# A nanobody interface with a DUF1987 domain-containing protein

The target is a DUF1987 domain-containing protein from Bacteroidota, and the sequence used may be a single domain of it. The site combines several loops with a helical surface, where acidic side chains lie beside hydrophobic ones.

Target sequence: MDTLIIEGSSKTPKVVFDADKGDLLLEGRSIPENSLEFYIPLMEWLDDYSQEVNTDTIVHMKLEYFNTSSSKCILDFFRKLETISKRGNKISVKWYYEEDDEDMLEAGEDYEAIVGLPFVMVEQEEV

Starting nanobody (VHH) sequence: QVQLQESGGGLVQPGGSLRLSCAASGFTLGSYFMSWVRQAPGEGREWVSDIKNRSGKIFYADSVKGRFTIARDNVKNTLYLLMDSLKSDDTAVYYCAREGMGRILGSSDGGTHWGQGTQVTVSS

This is the structural model for those sequences.
């Protein structure tokens, strides 16, 4: 199936979902005016991915910031991944945060607490 | 109580410069993702620039890149927008904003807090 590529912007993250490698990347900032509109293509891609997935999946969450409406969409995204994982493929989440960014670390820990996927918290130095 | 007070707007000729200030009170500026947003008459709000909490990583809209500079003074608890090479298209009310971070558990910060805005008019 085709790779999903969405270019990053000042308000929306870069998206690269590669089914062949099992690497799903969101990188940047998620503060869209309409979060549902932004996340719908990602959710639709996951629906197709759920029918064709045959490798382990690593989700790379490299978000610098996200707003309240995005937080719900991200939960829905993780819930869909959780459903896919129950079909037998291993799915894990790498949650990246900057050194000393306690808020981003805690946001990742919040998702880890309620989503039935293994999370790895990855500290990054500021670029 | 969270308060943001913008100042420094005014009337300026094309090619001119202005410095906007946003005095913050009730919170530590450097702990929050802060932005400048503008609204021209009859238009929607347009994001201009922001500065990330802690690290201070800076982003600009393409329309202002190279002309505007966002700066943060954590000692004075004040956010700045230095505007150079102003054009008529830059005419707008400019707002300082403290962005709320989304949290799926517990209390969120209650969304964006806005200042009152300051008018910038670029006219020949």
């Amino acid at each position: 199936m085709d790779t999903l590529i969405i270019e990053g912007s000042s308000k929306t993250p870069k998206v690269v979902f590669d089914a062949d490698k099992g690497d799903l990347l969101l990188e940047g900032r998620s503060i869209p005016e309409n979060s549902l509109e932004f996340y719908i293509p990602l959710m639709e891609w996951l629906d197709d991915y759920s029918q064709e997935v045959n490798t382990d999946t690593i989700v790379h969450m490299k978000l610098e910031y996200f707003n309240t409406s995005s937080s719900k969409c991200i939960l829905d995204f993780f819930r869909k991944l959780e459903t896919i994982s129950k079909r037998g493929n291993k799915i894990s989440v790498k949650w990246y945060y900057e050194e000393d960014d306690e808020d981003m670390l805690e946001a990742g820990e919040d998702y880890e607490a309620i989503v039935g996927l293994p999370f790895v918290m990855v500290e990054q130095e500021e670029v | 109580q969270v308060q943001l007070q913008e100042s420094g707007g005014g009337l300026v000729q094309p090619g001119g410069s202005l410095r906007l200030s946003c005095a913050a009170s009730g919170f530590t500026l450097g702990s929050y993702f802060m932005s400048w947003v503008r609204q021209a008459p009859g238009e929607g709000r347009e994001w201009v620039s922001d500065i990330k909490n802690r690290s201070g990583k800076i982003f600009y809209a393409d329309s202002v890149k190279g002309r505007f500079t966002i700066a943060r003074d954590n000692v004075k608890n004040t956010l700045y927008l230095l505007m150079d090479s102003l054009k008529s298209d830059d005419t707008a009310v400019y707002y300082c904003a403290r962005e709320g971070m989304g949290r799926i558990l517990g209390s969120s910060d209650g969304g964006t807090h806005w200042g009152q805005g300051t008018q910038v008019t670029v006219s020949s």

Numbering is sequential along each chain and follows no antibody scheme. The target's loops contribute Lys11, Arg29 and the stretch from Glu64 to Asn67, while its helices contribute Thr68, Ser71 and a face running from Glu102 to Ile114. All structures and binding effects here are computed rather than measured, so they may be mistaken. Each candidate is made from the running best, initially the starting nanobody, and compared with it.

## The CDR3 tip and the target helices

The first candidate carries R103M. Binder Arg103, in CDR3, lies against target Glu106 and Ala107 and forms salt bridges with Glu106 and Asp110. The mutation is predicted to weaken binding greatly and is not kept. No reliable bound arrangement emerges. Methionine is long and flexible but uncharged, so the likely cost is the lost pairing with the acidic helix.

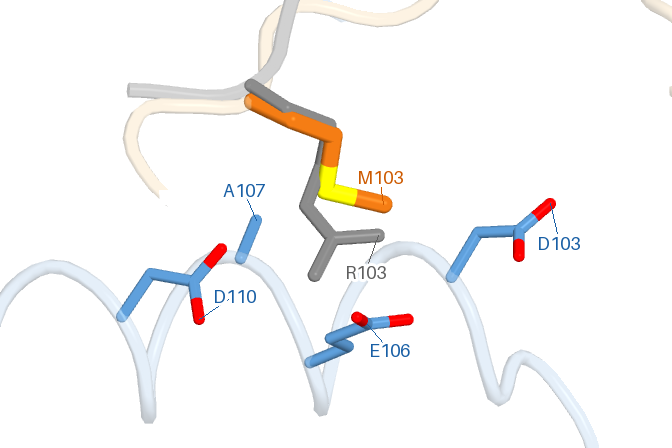
R103M is shown near target Asp103, Glu106, Ala107 and Asp110, with the old side chain gray, the new one orange and target residues blue. These views use one predicted model apiece and draw its polar contacts as dashes; the text counts only contacts that most of the models share.

G102A + R103Y changes the same arginine along with binder Gly102, whose backbone hydrogen-bonds to that of target Phe66. Predicted binding is sharply reduced, and the pair is discarded. The nanobody cannot be placed with confidence. Tyrosine removes the charge and alanine may crowd the backbone contact, but their effects cannot be separated.

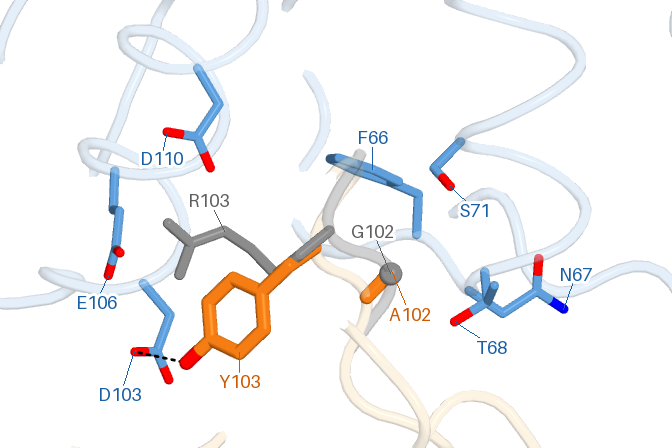
G102A + R103Y is shown with target Phe66, Ser71, Glu106 and Asp110.

R103L + I104V replaces the arginine and shortens binder Ile104, which rests against target Lys72, Leu75, Asp110, Tyr111 and Ile114. The combination is computed to be highly unfavorable, so the starting design remains the running best. Its contacts are too uncertain to describe. Loss of the positive charge is again a plausible cause, and valine may also fill less of the space between the helices.

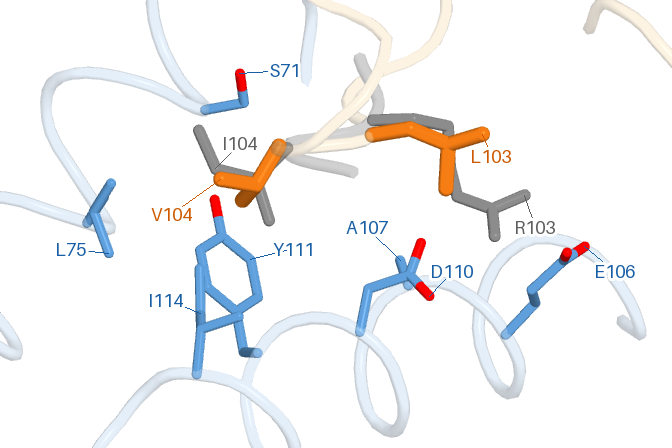
R103L + I104V is shown with target Leu75, Glu106, Asp110, Tyr111 and Ile114.

I104P + S108P puts prolines in place of that isoleucine and of CDR3 Ser108, which only grazes target Thr68. Predicted binding is improved, and both mutations are carried forward. Pro104 keeps the contacts with target Asp110, Tyr111 and Ile114, while Pro108 has no persistent partner. Binder Arg103 gains a backbone hydrogen bond to target Ser71 and a salt bridge with target Asp103. Binder Phe33, Met101 and Leu105 lose contact with target Arg29, Phe66 and Asp110, respectively. The prolines may stiffen CDR3 in a suitable shape, though neither can be credited alone.

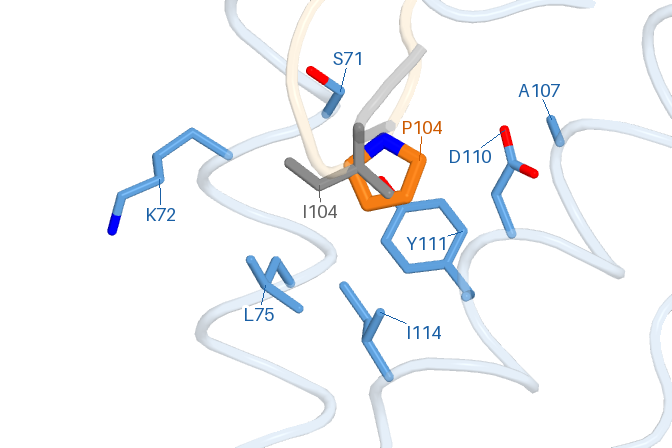
I104P is shown with target Lys72, Leu75, Asp110, Tyr111 and Ile114.

## CDR1 and CDR2 alongside CDR3

R54Y + P104Q alters CDR2 Arg54, which forms a salt bridge with target Asp103, and binder Pro104, which sits on target Asp110, Tyr111 and Ile114. This candidate is predicted to weaken binding severely and is set aside. It gives no dependable model of the complex. The cause could be the lost charge pair, the exchange of a rigid nonpolar ring for a flexible polar chain, or both.

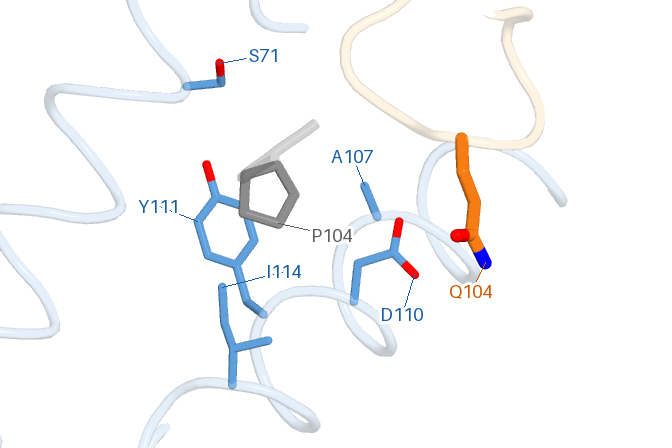
P104Q is laid onto the earlier design's pose, beside target Asp110, Tyr111 and Ile114.

S31G removes the side chain of CDR1 Ser31, which makes only glancing contact with target Asp103. Predicted binding is essentially unchanged, and the running best keeps its serine. Glycine brushes the same aspartate, while binder Arg103 loses its salt bridge to it. Neither that bridge nor the serine hydroxyl appears to contribute much.

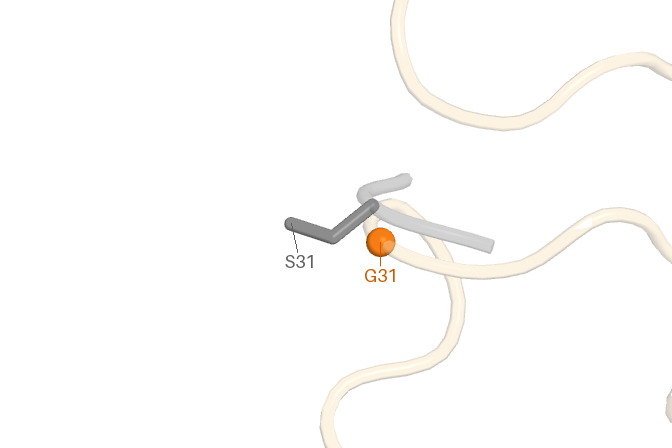
S31G is shown, with no target residue near enough to be drawn.

G102Y + L105I replaces the binder glycine bonded to target Phe66, together with CDR3 Leu105, which touches target Ile114. Predicted binding is greatly reduced, and neither mutation is retained. How this variant would sit on the target is unresolved. An aromatic ring may not fit where the backbones meet, although the branching of isoleucine could also disturb the loop.

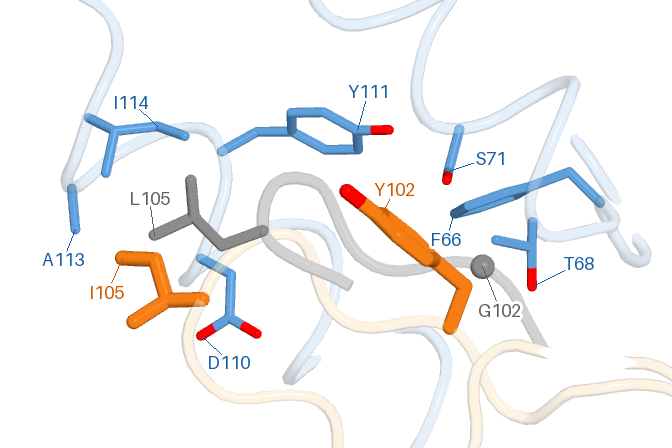
G102Y + L105I is shown with target Phe66, Thr68, Asp110 and Ile114.

R54K + P104S returns to the binder arginine paired with target Asp103 and the binder proline beside target Tyr111. The pair is computed to be strongly unfavorable and is dropped. No trustworthy binding geometry is found. Because lysine preserves the charge, a cation at binder position 54 seems insufficient to rescue this variant. The proline ring, or the reach and hydrogen bonding of arginine, may be what is missing.

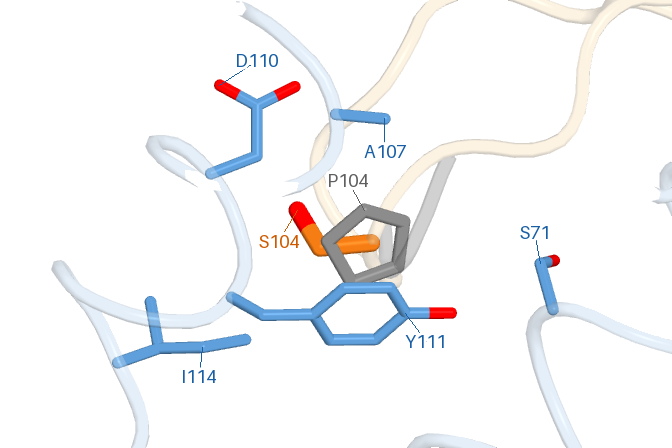
P104S is shown with target Ser71, Ala107, Asp110, Tyr111 and Ile114.

## Around target Tyr65 and Phe66

G100E adds an acidic side chain at CDR3 Gly100, whose backbone hydrogen-bonds to target Tyr65. The mutation is predicted to strengthen binding and joins the running best. Glu100 makes the same backbone bond and nothing new, so the contacts do not explain the gain. One possibility is that replacing glycine limits the flexibility of the loop at this point.

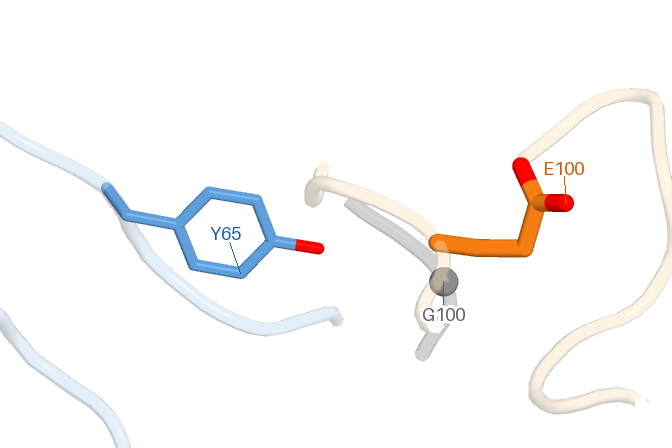
G100E is shown with target Tyr65.

F33L changes CDR1 Phe33, which now leans on target Ile31 and Tyr65. The substitution is computed to be favorable and is kept. Leu33 retains only the Tyr65 contact. The salt bridges from binder Lys52 to target Glu98 and from binder Arg103 to target Asp103 also disappear. These losses do not account for an improvement, though the smaller hydrophobic side chain may fit more easily beside the tyrosine.

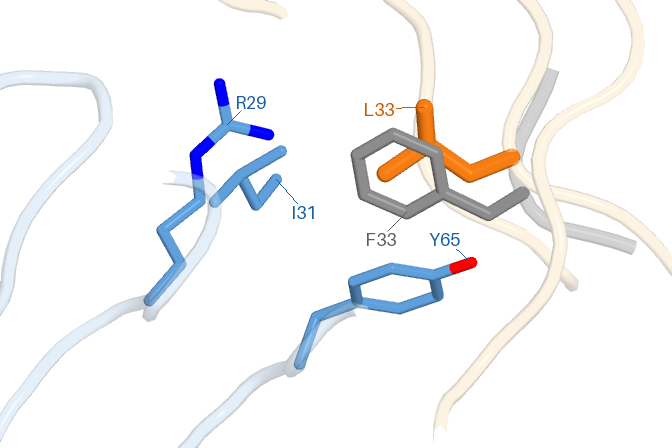
F33L is shown with target Arg29, Ile31 and Tyr65.

G102N alters only binder Gly102, the backbone partner of target Phe66. Predicted binding is reduced by a wide margin, so glycine stays. Asn102 preserves the backbone pairing, adds a hydrogen bond to the Phe66 main chain and touches target Tyr65 and Phe66, but the nanobody shifts. Binder Trp47 moves from target Lys11 to Arg29, and binder Asp50 and Lys52 gain hydrogen bonds to target Tyr65 and Glu64, respectively. Binder Met101 loses its backbone bond to Tyr65 and its contact with target Asp103. Making room for a side chain apparently costs more than the new contacts return.

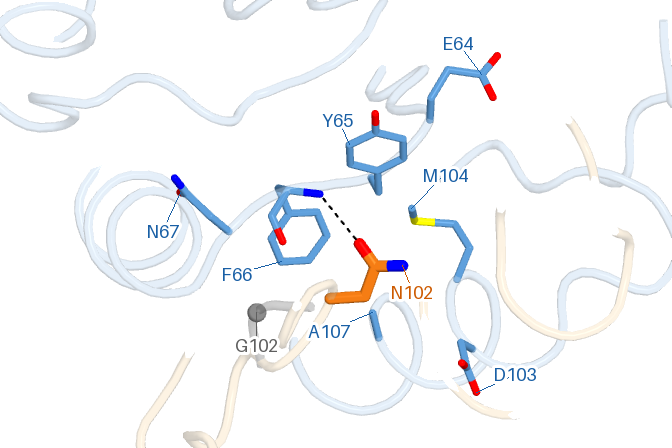
G102N is shown with target Glu64, Tyr65, Phe66 and Asp103.

K57N + G102L mutates the same glycine and CDR2 Lys57, which forms a salt bridge with target Glu64 and lies against it. Together they are predicted to weaken binding drastically, and the running best stands. The complex has no well-defined structure. Crowding by leucine would agree with the asparagine result, and the lost lysine charge may add to the penalty.

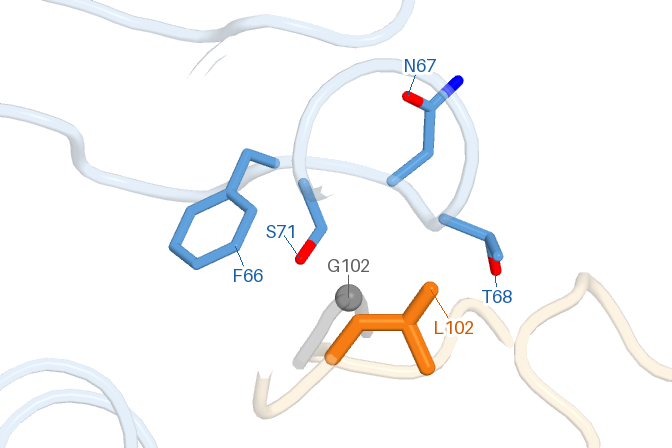
G102L is shown with target Phe66, Asn67, Thr68 and Ser71.

## Along the length of CDR3

L105G + G106Q removes the binder leucine that touches target Ile114 and gives a side chain to binder Gly106, which has no lasting target contact. Predicted binding is improved, making this the running best. Gly105 has no stable partner, and Gln106 only skims target Thr68. Elsewhere, the backbones of binder Pro108 and Gly110 now hydrogen-bond to Thr68, and binder Arg103 settles against target Glu106. Moving the glycine may let the loop turn toward the threonine, but the contribution of each mutation is unknown.

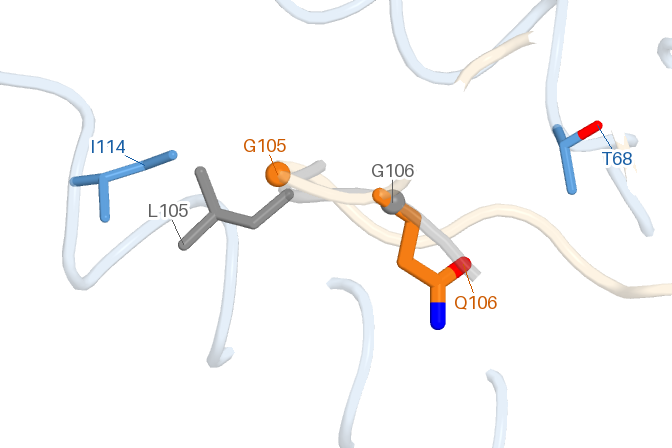
L105G + G106Q is shown with target Thr68 and Ile114.

G102P places proline where binder Gly102 pairs with the main chain of target Phe66. It is computed to be very unfavorable and is not adopted. No credible placement on the target results. Proline lacks a backbone amide hydrogen, adds bulk and restricts the chain's angles, any of which could disrupt this close approach.

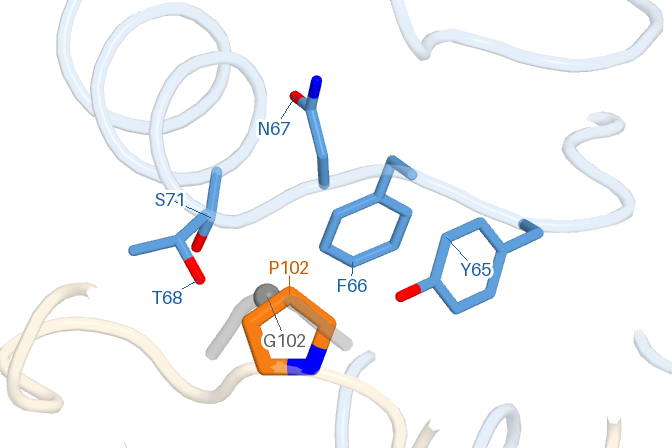
G102P is shown with target Tyr65, Phe66, Asn67 and Thr68.

R103I replaces binder Arg103, which now bonds through its backbone to target Ser71, lies along Glu106 and Ala107, and pairs with the charges of Glu106 and Asp110. Predicted binding is reduced, and arginine is retained. Ile103 scarcely reaches Ser71, and the loop's contacts rearrange. Binder Glu100 trades its bond to target Tyr65 for one to Thr68, and binder Met101 and Pro104 meet target Phe66. Pro104 also leaves target Ile114, and binder Pro108 loses its bond to Thr68. As with methionine, a neutral side chain seems unable to anchor the loop to the acidic helix.

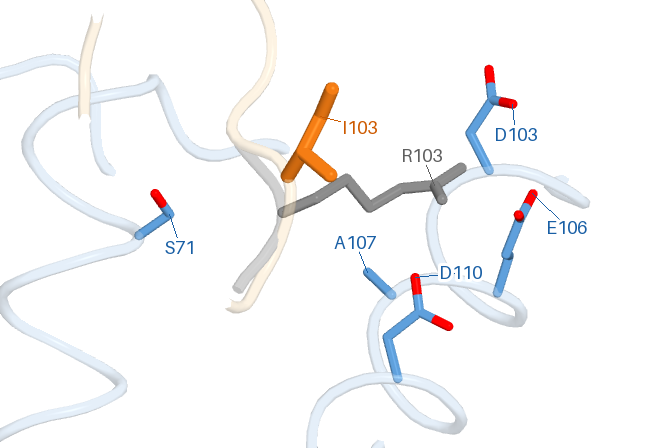
R103I is shown with target Ser71, Glu106, Ala107 and Asp110.

M101W enlarges binder Met101, which nestles among target Tyr65, Asp103 and Met104 and makes a backbone hydrogen bond to Tyr65. The mutation is predicted to weaken binding greatly and is left out. Tryptophan touches the same residues, but the backbone bonds from binder positions 100 and 101 to target Tyr65 vanish, as do those from binder Pro108 and Gly110 to target Thr68. The rigid indole probably pushes the loop out of position.

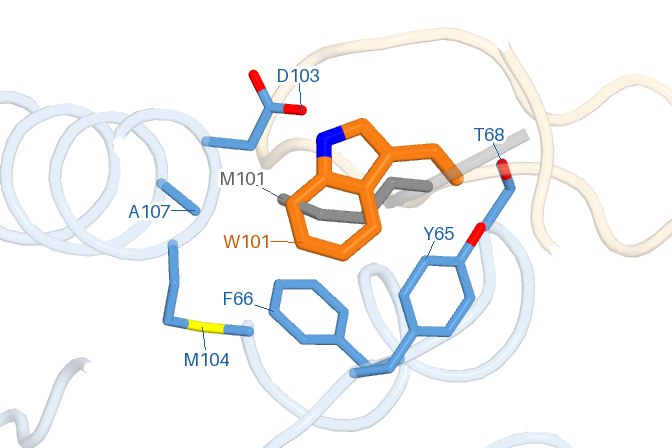
M101W is shown with target Tyr65, Thr68, Asp103 and Met104.

## CDR2 and its acidic neighbors

R54G + K57G strips the side chains from binder Arg54, now salt-bridged to target Glu102 and Asp103, and binder Lys57, paired with target Glu64. The change is computed to be unfavorable and is not carried forward. Neither glycine holds a target contact, and the hydrogen bonds from binder Asn53 to target Asp103 and from binder Pro108 to target Thr68 are lost. Binder Lys52 gains a bond to the Glu64 backbone, and binder Arg103 regains its bridge to target Asp103. These gains apparently do not offset the missing charge pairs and a possibly looser CDR2.

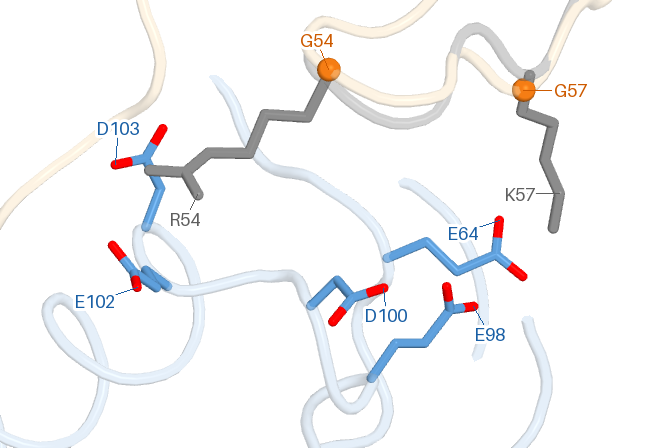
R54G + K57G is shown with target Glu64, Glu102 and Asp103.

## The interface as a whole

The overall best design carries F33L + G100E + I104P + L105G + G106Q + S108P. Its predicted binding is greatly improved over the start, and its interface is modelled with confidence.

Final sequence: QVQLQESGGGLVQPGGSLRLSCAASGFTLGSYLMSWVRQAPGEGREWVSDIKNRSGKIFYADSVKGRFTIARDNVKNTLYLLMDSLKSDDTAVYYCAREEMGRPGQSPDGGTHWGQGTQVTVSS

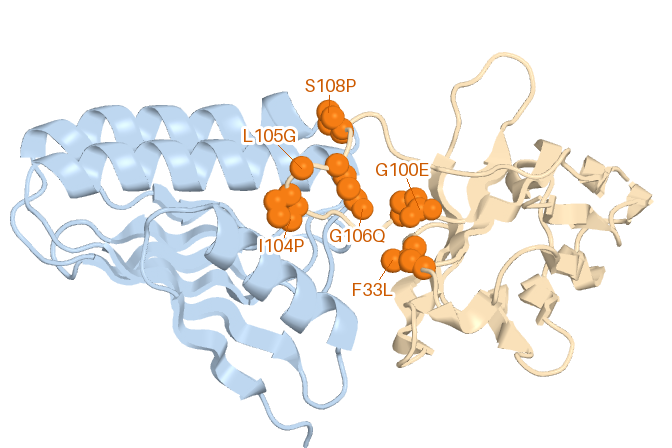
The whole final complex is shown with the target pale blue, the binder pale orange and the side chains that differ from the start as orange spheres.

The predictions favor a binder whose CDR3 backbone hydrogen-bonds to target Tyr65, Phe66, Thr68 and Ser71. Its core is a flexible, hydrophobic Met101, a Gly102 that permits close approach, and an Arg103 that pairs with target Glu106 and Asp110. Binder Pro104 supplies a compact nonpolar surface against target Tyr111 and Ile114, although it, like binder Gly105, Gln106 and Pro108, is supported only by paired mutations. Glutamate is preferred to glycine at binder position 100, and leucine to phenylalanine at position 33.

Around this core, the predictions favor positive CDR2 side chains, with Arg54 facing target Glu102 and Asp103 and Lys57 facing target Glu64. The model also sets binder Trp47 against target Ser10 and Lys11, binder Asp50 and Phe59 against target Arg29, and binder Lys52 and Asn53 against target Asp101 and Asp103, but no mutation tests these contacts. The predictions argue against any side chain at binder position 102, a neutral residue at 103 and a bulky ring at 101. With less certainty, they also disfavor polar replacements for Pro104 and removal of the CDR2 charges.